# Mutating a nanobody against the energy transducer TonB

The target was the energy transducer TonB from Sphingobacterium, possibly a single domain of it, with this sequence: MINNLQLPTSKQIGKKEALGKYTFTVELDGSLSDIKVKDSIGYDIDAQIVKTLQFVKNWSVAEVNGVPTRIAYSLPIRIRFPEK

The starting binder was a 123-residue nanobody (VHH), with this sequence: QVQLVESGGGLAKPGGSLRLSCVATGTILSIWNVGWYRQAPGKDRELVAEILSDGRTNYADSVKGRFTISRDDAKNAVYLQMSDLKSEDTAVYYCNILLLLPGGVRAELEGYWGQGTRVTVSS

Folding the sequences together gives this model.
């Protein structure tokens, strides 16, 4: 199924923007895994953000005592609703 | 940890030019869509130029024909060449990574805004 994202206008919902939060693990190869929605934006946006994050590569890999280590992150992402 | 550092701002006369730089650590900018934003005192931050990972560029009408965004993969940098500067271009300029969602929706990585670089255009 191909998802077409349609957002409500800022007038329809009474706000200009929304902030979502998404968690994931940075793998040792710099890819992201276990991508989850922590705070949903709604409007079918969350699925598209998760899909976009699935293609992220070369994320900075954490080190603990000089050893590359898998670590979980929480990433806030902001969108702006169209005026029309 | 991703960090974006803006530089190249300063004082310019009307009609002058400046080149802003956005340098990243912790990621490779060429895999991302990158935008230049500006925020004038008392105004919302606005997107003025963007360069997509595939190389396409887009500009706000207010800067079209005067600003050029470009990328240098070897330096892991994105630039904003500003020409024919006007007083209304006075603002703090920021770069950020943006996600392009279906329907033309732009999403921004909220935690990665840098300190920005100040541009002042005055006679």
């Amino acid at each position: 199924m191909i998802n077409n994202l349609q957002l409500p206008t800022s007038k329809q919902i009474g706000k200009k923007e929304a902030l979502g939060k998404y968690t994931f693990t940075v793998e040792l190869d710099g890819s992201l895994s276990d991508i989850k929605v922590k705070d949903s934006i709604g409007y079918d946006i969350d699925a598209q953000i998760v899909k976009t994050l699935q293609f992220v590569k070369n994320w900075s890999v954490a080190e603990v005592n000089g050893v590359p280590t898998r670590i979980a992150y929480s990433l806030p992402i902001r969108i702006r609703f169209p005026e029309k | 940890q991703v960090q974006l550092v803006e530089s190249g701002g300063g004082l310019a006369k009307p009609g002058g030019s400046l080149r802003l730089s956005c340098v990243a650590t912790g990621t490779i900018l060429s895999i991302w869509n990158v935008g230049w934003y500006r925020q004038a005192p008392g105004k919302d931050r606005e997107l003025v130029a963007e360069i997509l990972s595939d190389g396409r560029t887009n500009y706000a009408d207010s800067v079209k024909g005067r600003f050029t965004i470009s990328r240098d993969d070897a330096k892991n940098a994105v630039y904003l060449q500003m020409s024919d500067l006007k007083s209304e271009d006075t603002a703090v300029y920021y770069c950020n990574i943006l996600l392009l969602l279906p329907g033309g929706v732009r999403a921004e990585l909220e935690g990665y805004w840098g300190q920005g670089t100040r541009v002042t255009v005055s006679s």

Residues are numbered sequentially along each chain, without an antibody numbering scheme. All structures and binding effects described here were computed, and none was measured.

In the starting model, the nanobody's CDR3 loop ran along the target strand from L75 to R80 and reached a helix bearing Q48, I49 and T52, as well as the nearby L5 and L7. CDR1 met the target loop from V56 to S60, and framework residue D44 formed a salt bridge with target K16. Each design below was compared with the baseline, meaning the best design up to that point.

## 1. L109M and E110D

The first design changed two neighbors in CDR3. Binder L109 had rested against target L75 and I77. Binder E110 had lain against target L19, P76 and R78, with a backbone hydrogen bond to P76 and a salt bridge to R78.

Predicted affinity was essentially unchanged, and the starting design remained the baseline. M109 kept L75 but exchanged I77 for W59, while D110 preserved the hydrogen bond and salt bridge with less packing on R78. Both mutations conserved side-chain character, which probably explains the even result.

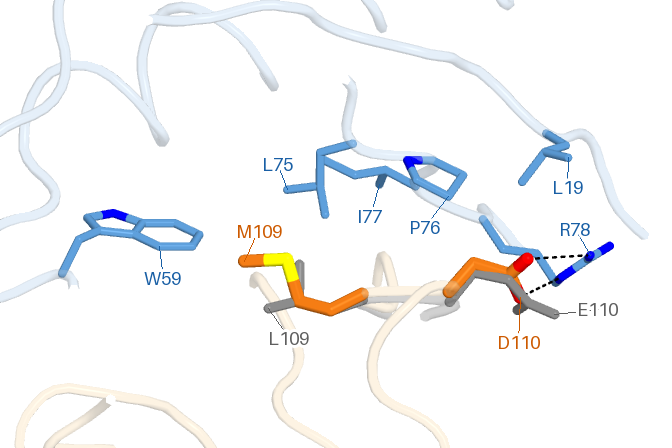
L109M and E110D beside target L19, W59 and L75 to R78, with old side chains in gray, new ones in orange and target residues in blue. In every panel, a dashed line is a polar contact in that particular model; the text counts only contacts that most of the models share.

## 2. I28S and E110D

Here E110D, which shortened the acid paired with target R78, was combined with I28S in CDR1. Binder I28 had made no consistent contact with the target.

The pair was predicted to be harmless but brought no gain, so it was not kept. S28 only grazed target N58 and S60, and D110 reproduced the contacts of the glutamate, leaving the interface much as before.

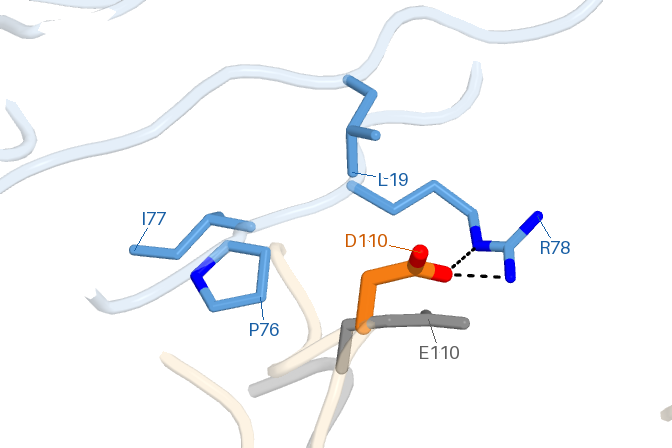
E110D with target L19, P76, I77 and R78.

## 3. L99R and Y112R

Two hydrophobic CDR3 residues became arginine. Binder L99 had leaned on T52 in the target helix, and binder Y112 had covered target W59 and L75.

This design underperformed in silico and was discarded. It could not be placed on the target with confidence, so its contacts were unknown. Bringing positive charges onto largely nonpolar surfaces was a plausible cost, although the two mutations could not be judged separately.

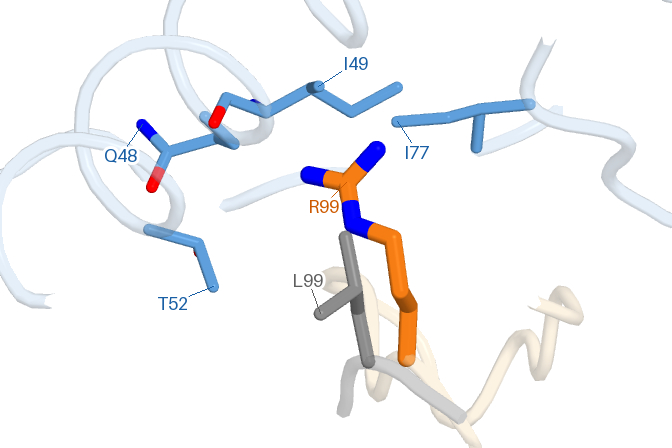
L99R, with the variant overlaid on the earlier design's pose, near target Q48, I49, T52 and I77.

## 4. V105I and A107G

This design added a methyl group at one CDR3 position and removed one at another. Binder V105 had nestled among target L5, L7 and I79, whereas A107 had only brushed I77, R78 and I79.

The result was expected to be a weaker binder, and the baseline stood. No reliable binding geometry emerged. Isoleucine may have crowded the hydrophobic patch, or glycine may have loosened the loop, and either could account for the loss.

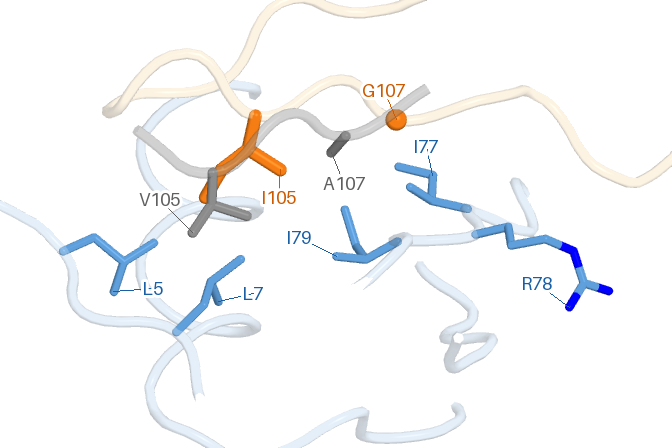
V105I and A107G near target L5, L7, I77, R78 and I79.

## 5. G26H and E108V

One mutation fell in CDR1 and the other in CDR3. Binder G26 had formed a backbone hydrogen bond with target S60. Binder E108 had bonded to the backbone of target R78 and made a salt bridge with R80.

Predicted affinity was higher, and this design became the baseline. H26 retained the backbone bond and added packing and further hydrogen bonding with S60. V108 gave up the salt bridge but kept its backbone bond and now lay against R78. Elsewhere, binder L101 lost touch with target L5.

Valine favors an extended backbone and can pack against the aliphatic part of an arginine, so it may have suited this strand pairing. The gain could equally have come from the histidine, since neither mutation was tried alone.

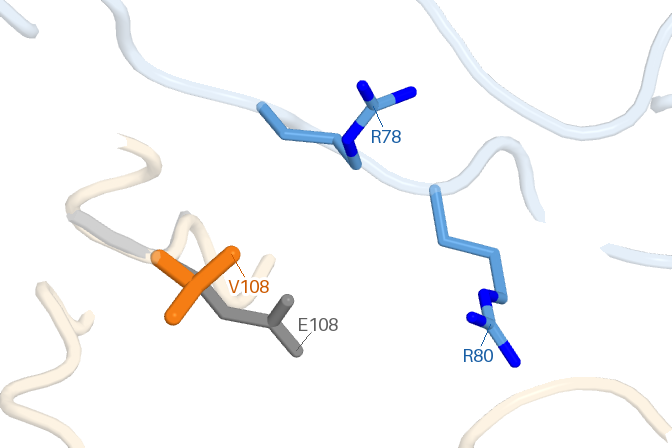
E108V beside target R78 and R80.

## 6. G111Y

A large aromatic side chain was introduced at binder G111, a CDR3 residue that had only lightly touched target P76.

The mutation was predicted to be very harmful and was dropped. The model gave no trustworthy pose for the complex. Glycine probably allowed a close approach to the target strand, or a backbone shape, that tyrosine could not accommodate.

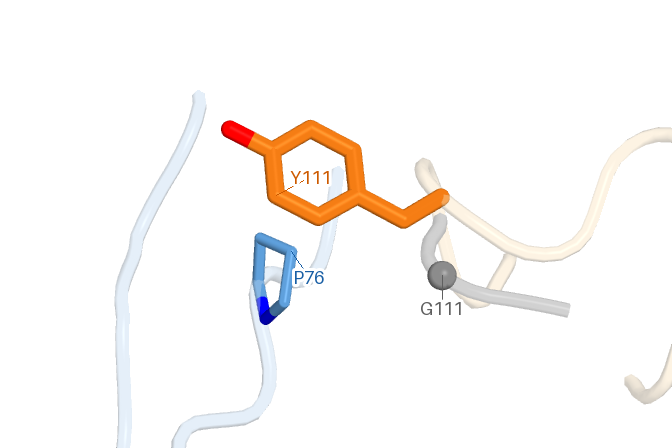
G111Y next to target P76.

## 7. R106K

This mutation exchanged one positive side chain for another in CDR3. Binder R106 had made only glancing contact with target R78, I79 and R80.

The design underperformed in silico by a wide margin, and arginine was retained. Its position on the target was left uncertain. The slight contacts of R106 did not explain so large an effect, but positive charge alone appeared insufficient.

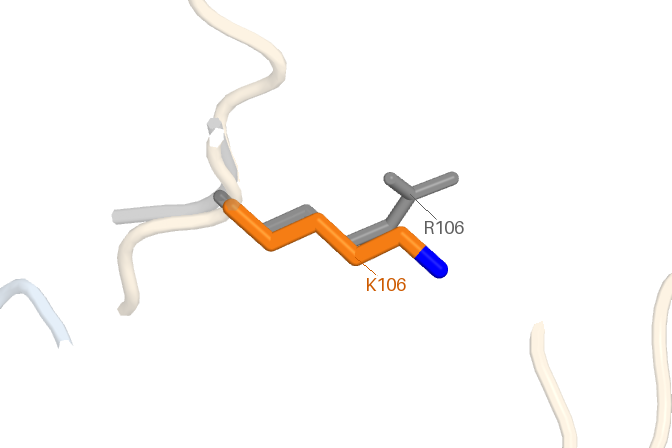
R106K, with no target residue close enough to be drawn.

## 8. L99G

Binder L99, which had sat against target T52, was stripped of its side chain.

Predicted affinity was far lower, leaving the baseline in place. No dependable pose was obtained. Glycine would both remove the packing against the helix and make CDR3 more flexible. Together with design 3, this suggested that the position needed nonpolar bulk.

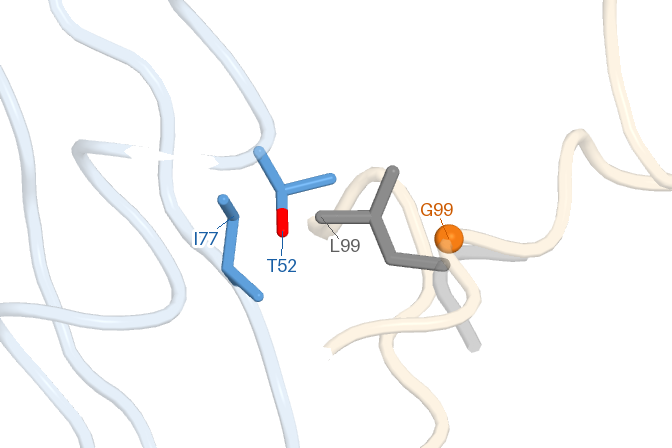
L99G, with the variant superposed on the earlier design's pose, near target T52 and I77.

## 9. R106V

Binder R106, at the fringe of target R78, I79 and R80, was this time replaced by a short, branched, uncharged residue.

The change was expected to hurt binding severely and was not adopted. Again the nanobody could not be positioned with confidence. Because lysine and valine fared alike, the arginine's guanidinium group may have helped to hold CDR3 in shape, although its target contacts offered no evidence for this.

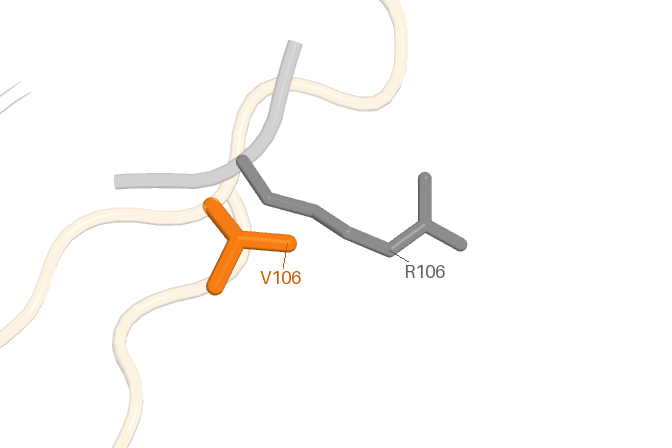
R106V, with no target residue near enough to appear.

## 10. T27V and Y112R

Binder T27 in CDR1, which had just grazed target S60, became valine. Binder Y112, which had lain over target W59 and L75, became arginine.

The combination was expected to be a weaker binder and was set aside, with no well-defined pose to inspect. Both designs containing Y112R had now underperformed in silico, consistent with a preference for an aromatic ring on this hydrophobic patch. Each had carried another mutation, however, so the attribution remained tentative.

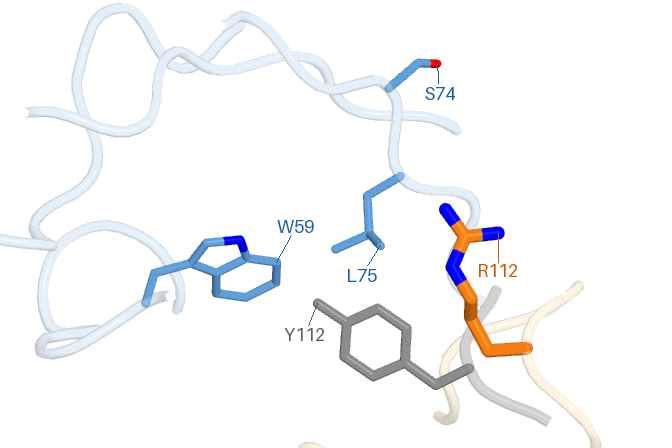
Y112R near target W59, S74 and L75.

## 11. I28S and I31Q

Two CDR1 isoleucines were made polar. In the baseline, binder I28 and I31 had each made only marginal contact with target N58.

This design outperformed the baseline in silico and replaced it. Q31 settled against N58, while S28 had no persistent target contact. In CDR3, binder L101 gained contact with target T52 and binder P102 with L5, though H26 no longer packed against S60.

Glutamine may have matched the polar asparagine better than isoleucine did. I28S had been part of a neutral pair in design 2, which hinted at I31Q as the cause without isolating it.

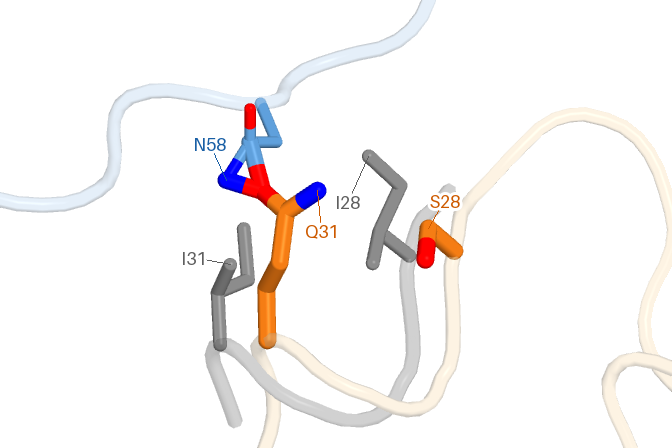
I28S and I31Q beside target N58.

## 12. E110D

E110D was now tried alone. The binder's glutamate had still been touching target L19, P76 and R78, with its backbone bond to P76 and salt bridge to R78.

On this background the mutation was predicted to be helpful, and it was carried forward. D110 kept all of those contacts. Elsewhere, binder R45 lost a backbone hydrogen bond to target R80, and binder P102 lost contact with L5.

The contacts did not explain the gain, though a shorter acid might form the same salt bridge with less loss of flexibility. Designs 1 and 2 had shown no benefit, so the effect may have depended on the accompanying mutations.

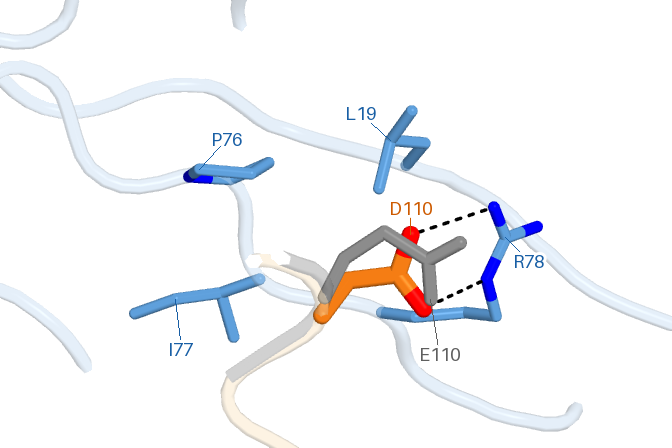
E110D among target L19, P76, I77 and R78.

## 13. W32R

Binder W32 in CDR1, whose ring had rested on target V56 and W59, was changed to arginine.

Predicted affinity rose, making this design the new baseline. R32 left W59 but stayed against V56 and formed hydrogen bonds to the backbone of target K57 and N58. Binder G111 also gained a backbone hydrogen bond with target P76.

Arginine combines an aliphatic stem with a tip rich in hydrogen-bond donors. It probably suited this loop because it could keep some packing while reaching exposed backbone carbonyls.

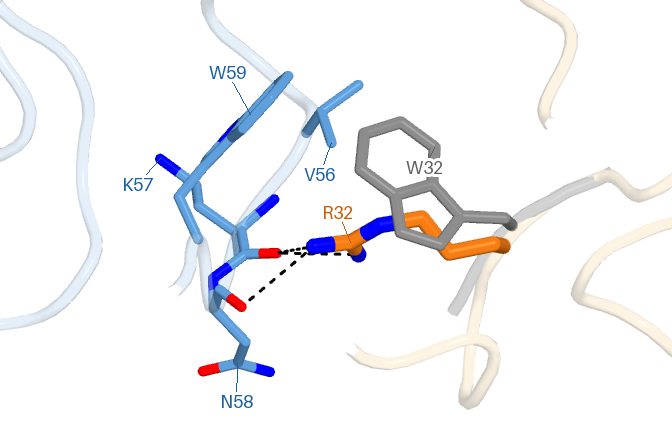
W32R beside target V56, K57, N58 and W59.

## 14. L109M

Binder L109, still lying against target L75 and I77, was changed to methionine on its own.

The mutation was predicted to be neutral, and leucine stayed. M109 touched the same target residues, suggesting that either hydrophobic side chain could serve on this face of the strand.

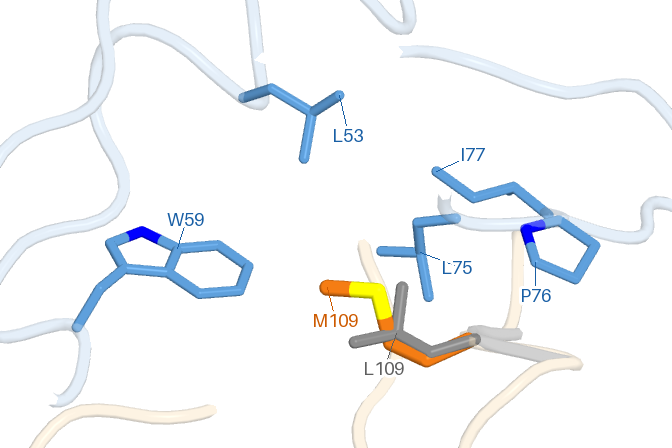
L109M near target L53, W59, L75, P76 and I77.

## 15. L98A and L109M

L109M was next paired with L98A, also in CDR3. Binder L98 had made no lasting target contact, while L109 had covered target L75 and I77.

The design performed about as well as the baseline in silico and did not replace it. A98 stayed clear of the target, and M109 kept the leucine's contacts. Binder A107 gained packing with target I49, while V108 lost its packing with R78. Unlike its neighbor L99, L98 appeared to contribute little to the interface.

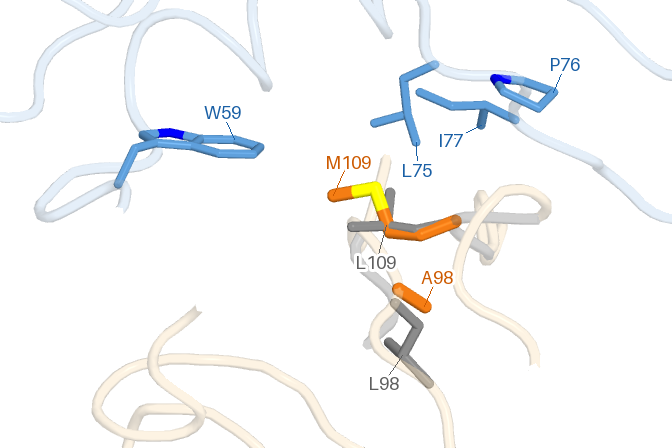
L98A and L109M with target W59, L75, P76 and I77.

## 16. V108D

This mutation returned an acid to binder position 108, where valine had packed against target R78 and hydrogen-bonded to its backbone.

The design was expected to be a much weaker binder and was rejected. D108 kept the backbone bond but lost the packing and formed no salt bridge. The backbone bonds from binder T27 to target S60 and from G111 to P76 also disappeared, as did the contact of R32 with V56.

Aspartate was probably too short to reach R80 as the original glutamate had, and too polar to pack like valine. Its low preference for strand conformations may have unsettled the wider interface.

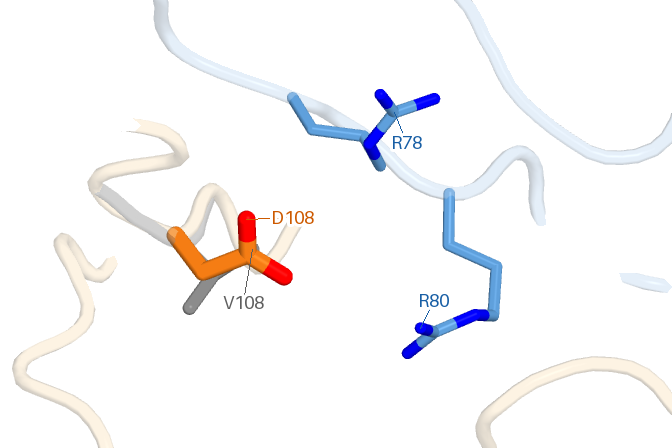
V108D beside target R78 and R80.

## The overall best design

Design 13 was the best overall, carrying G26H, I28S, I31Q, W32R, E108V and E110D. Its predicted affinity was far higher than that of the starting nanobody, although the modelled interface was only moderately confident.

Its sequence was: QVQLVESGGGLAKPGGSLRLSCVATHTSLSQRNVGWYRQAPGKDRELVAEILSDGRTNYADSVKGRFTISRDDAKNAVYLQMSDLKSEDTAVYYCNILLLLPGGVRAVLDGYWGQGTRVTVSS

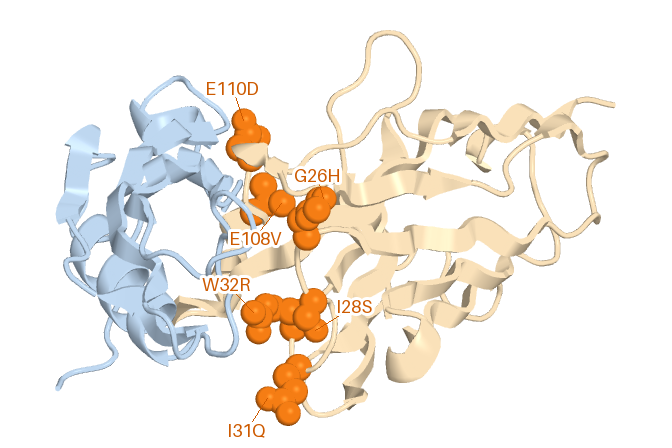
The whole final complex, with the target in pale blue, the binder in pale orange and side chains that differ from the start as orange spheres.

## What the predictions favored

The predictions favored a CDR3 paired with the target strand through backbone bonds at binder positions 108, 110 and 111. Valine suited 108, leucine or methionine suited 109, and an acid at 110 engaged target R78, with aspartate preferred in the later background. Nonpolar contacts flanked this pairing: binder L99, L101 and P102 on the helix, V105 on target L5 and L7, and Y112 on L75.

On the target loop from V56 to S60, the predictions favored polar CDR1 residues, most clearly arginine at 32. H26 and Q31 were supported only as members of paired mutations. Framework D44 supplied salt bridges to target K16 and R80, but was never varied.

The mutations expected to hurt most were glycine at 99, lysine or valine at 106, aspartate at 108 and tyrosine at 111. With less certainty about individual causes, the predictions also argued against arginine at 99 or 112 and against combining V105I with A107G.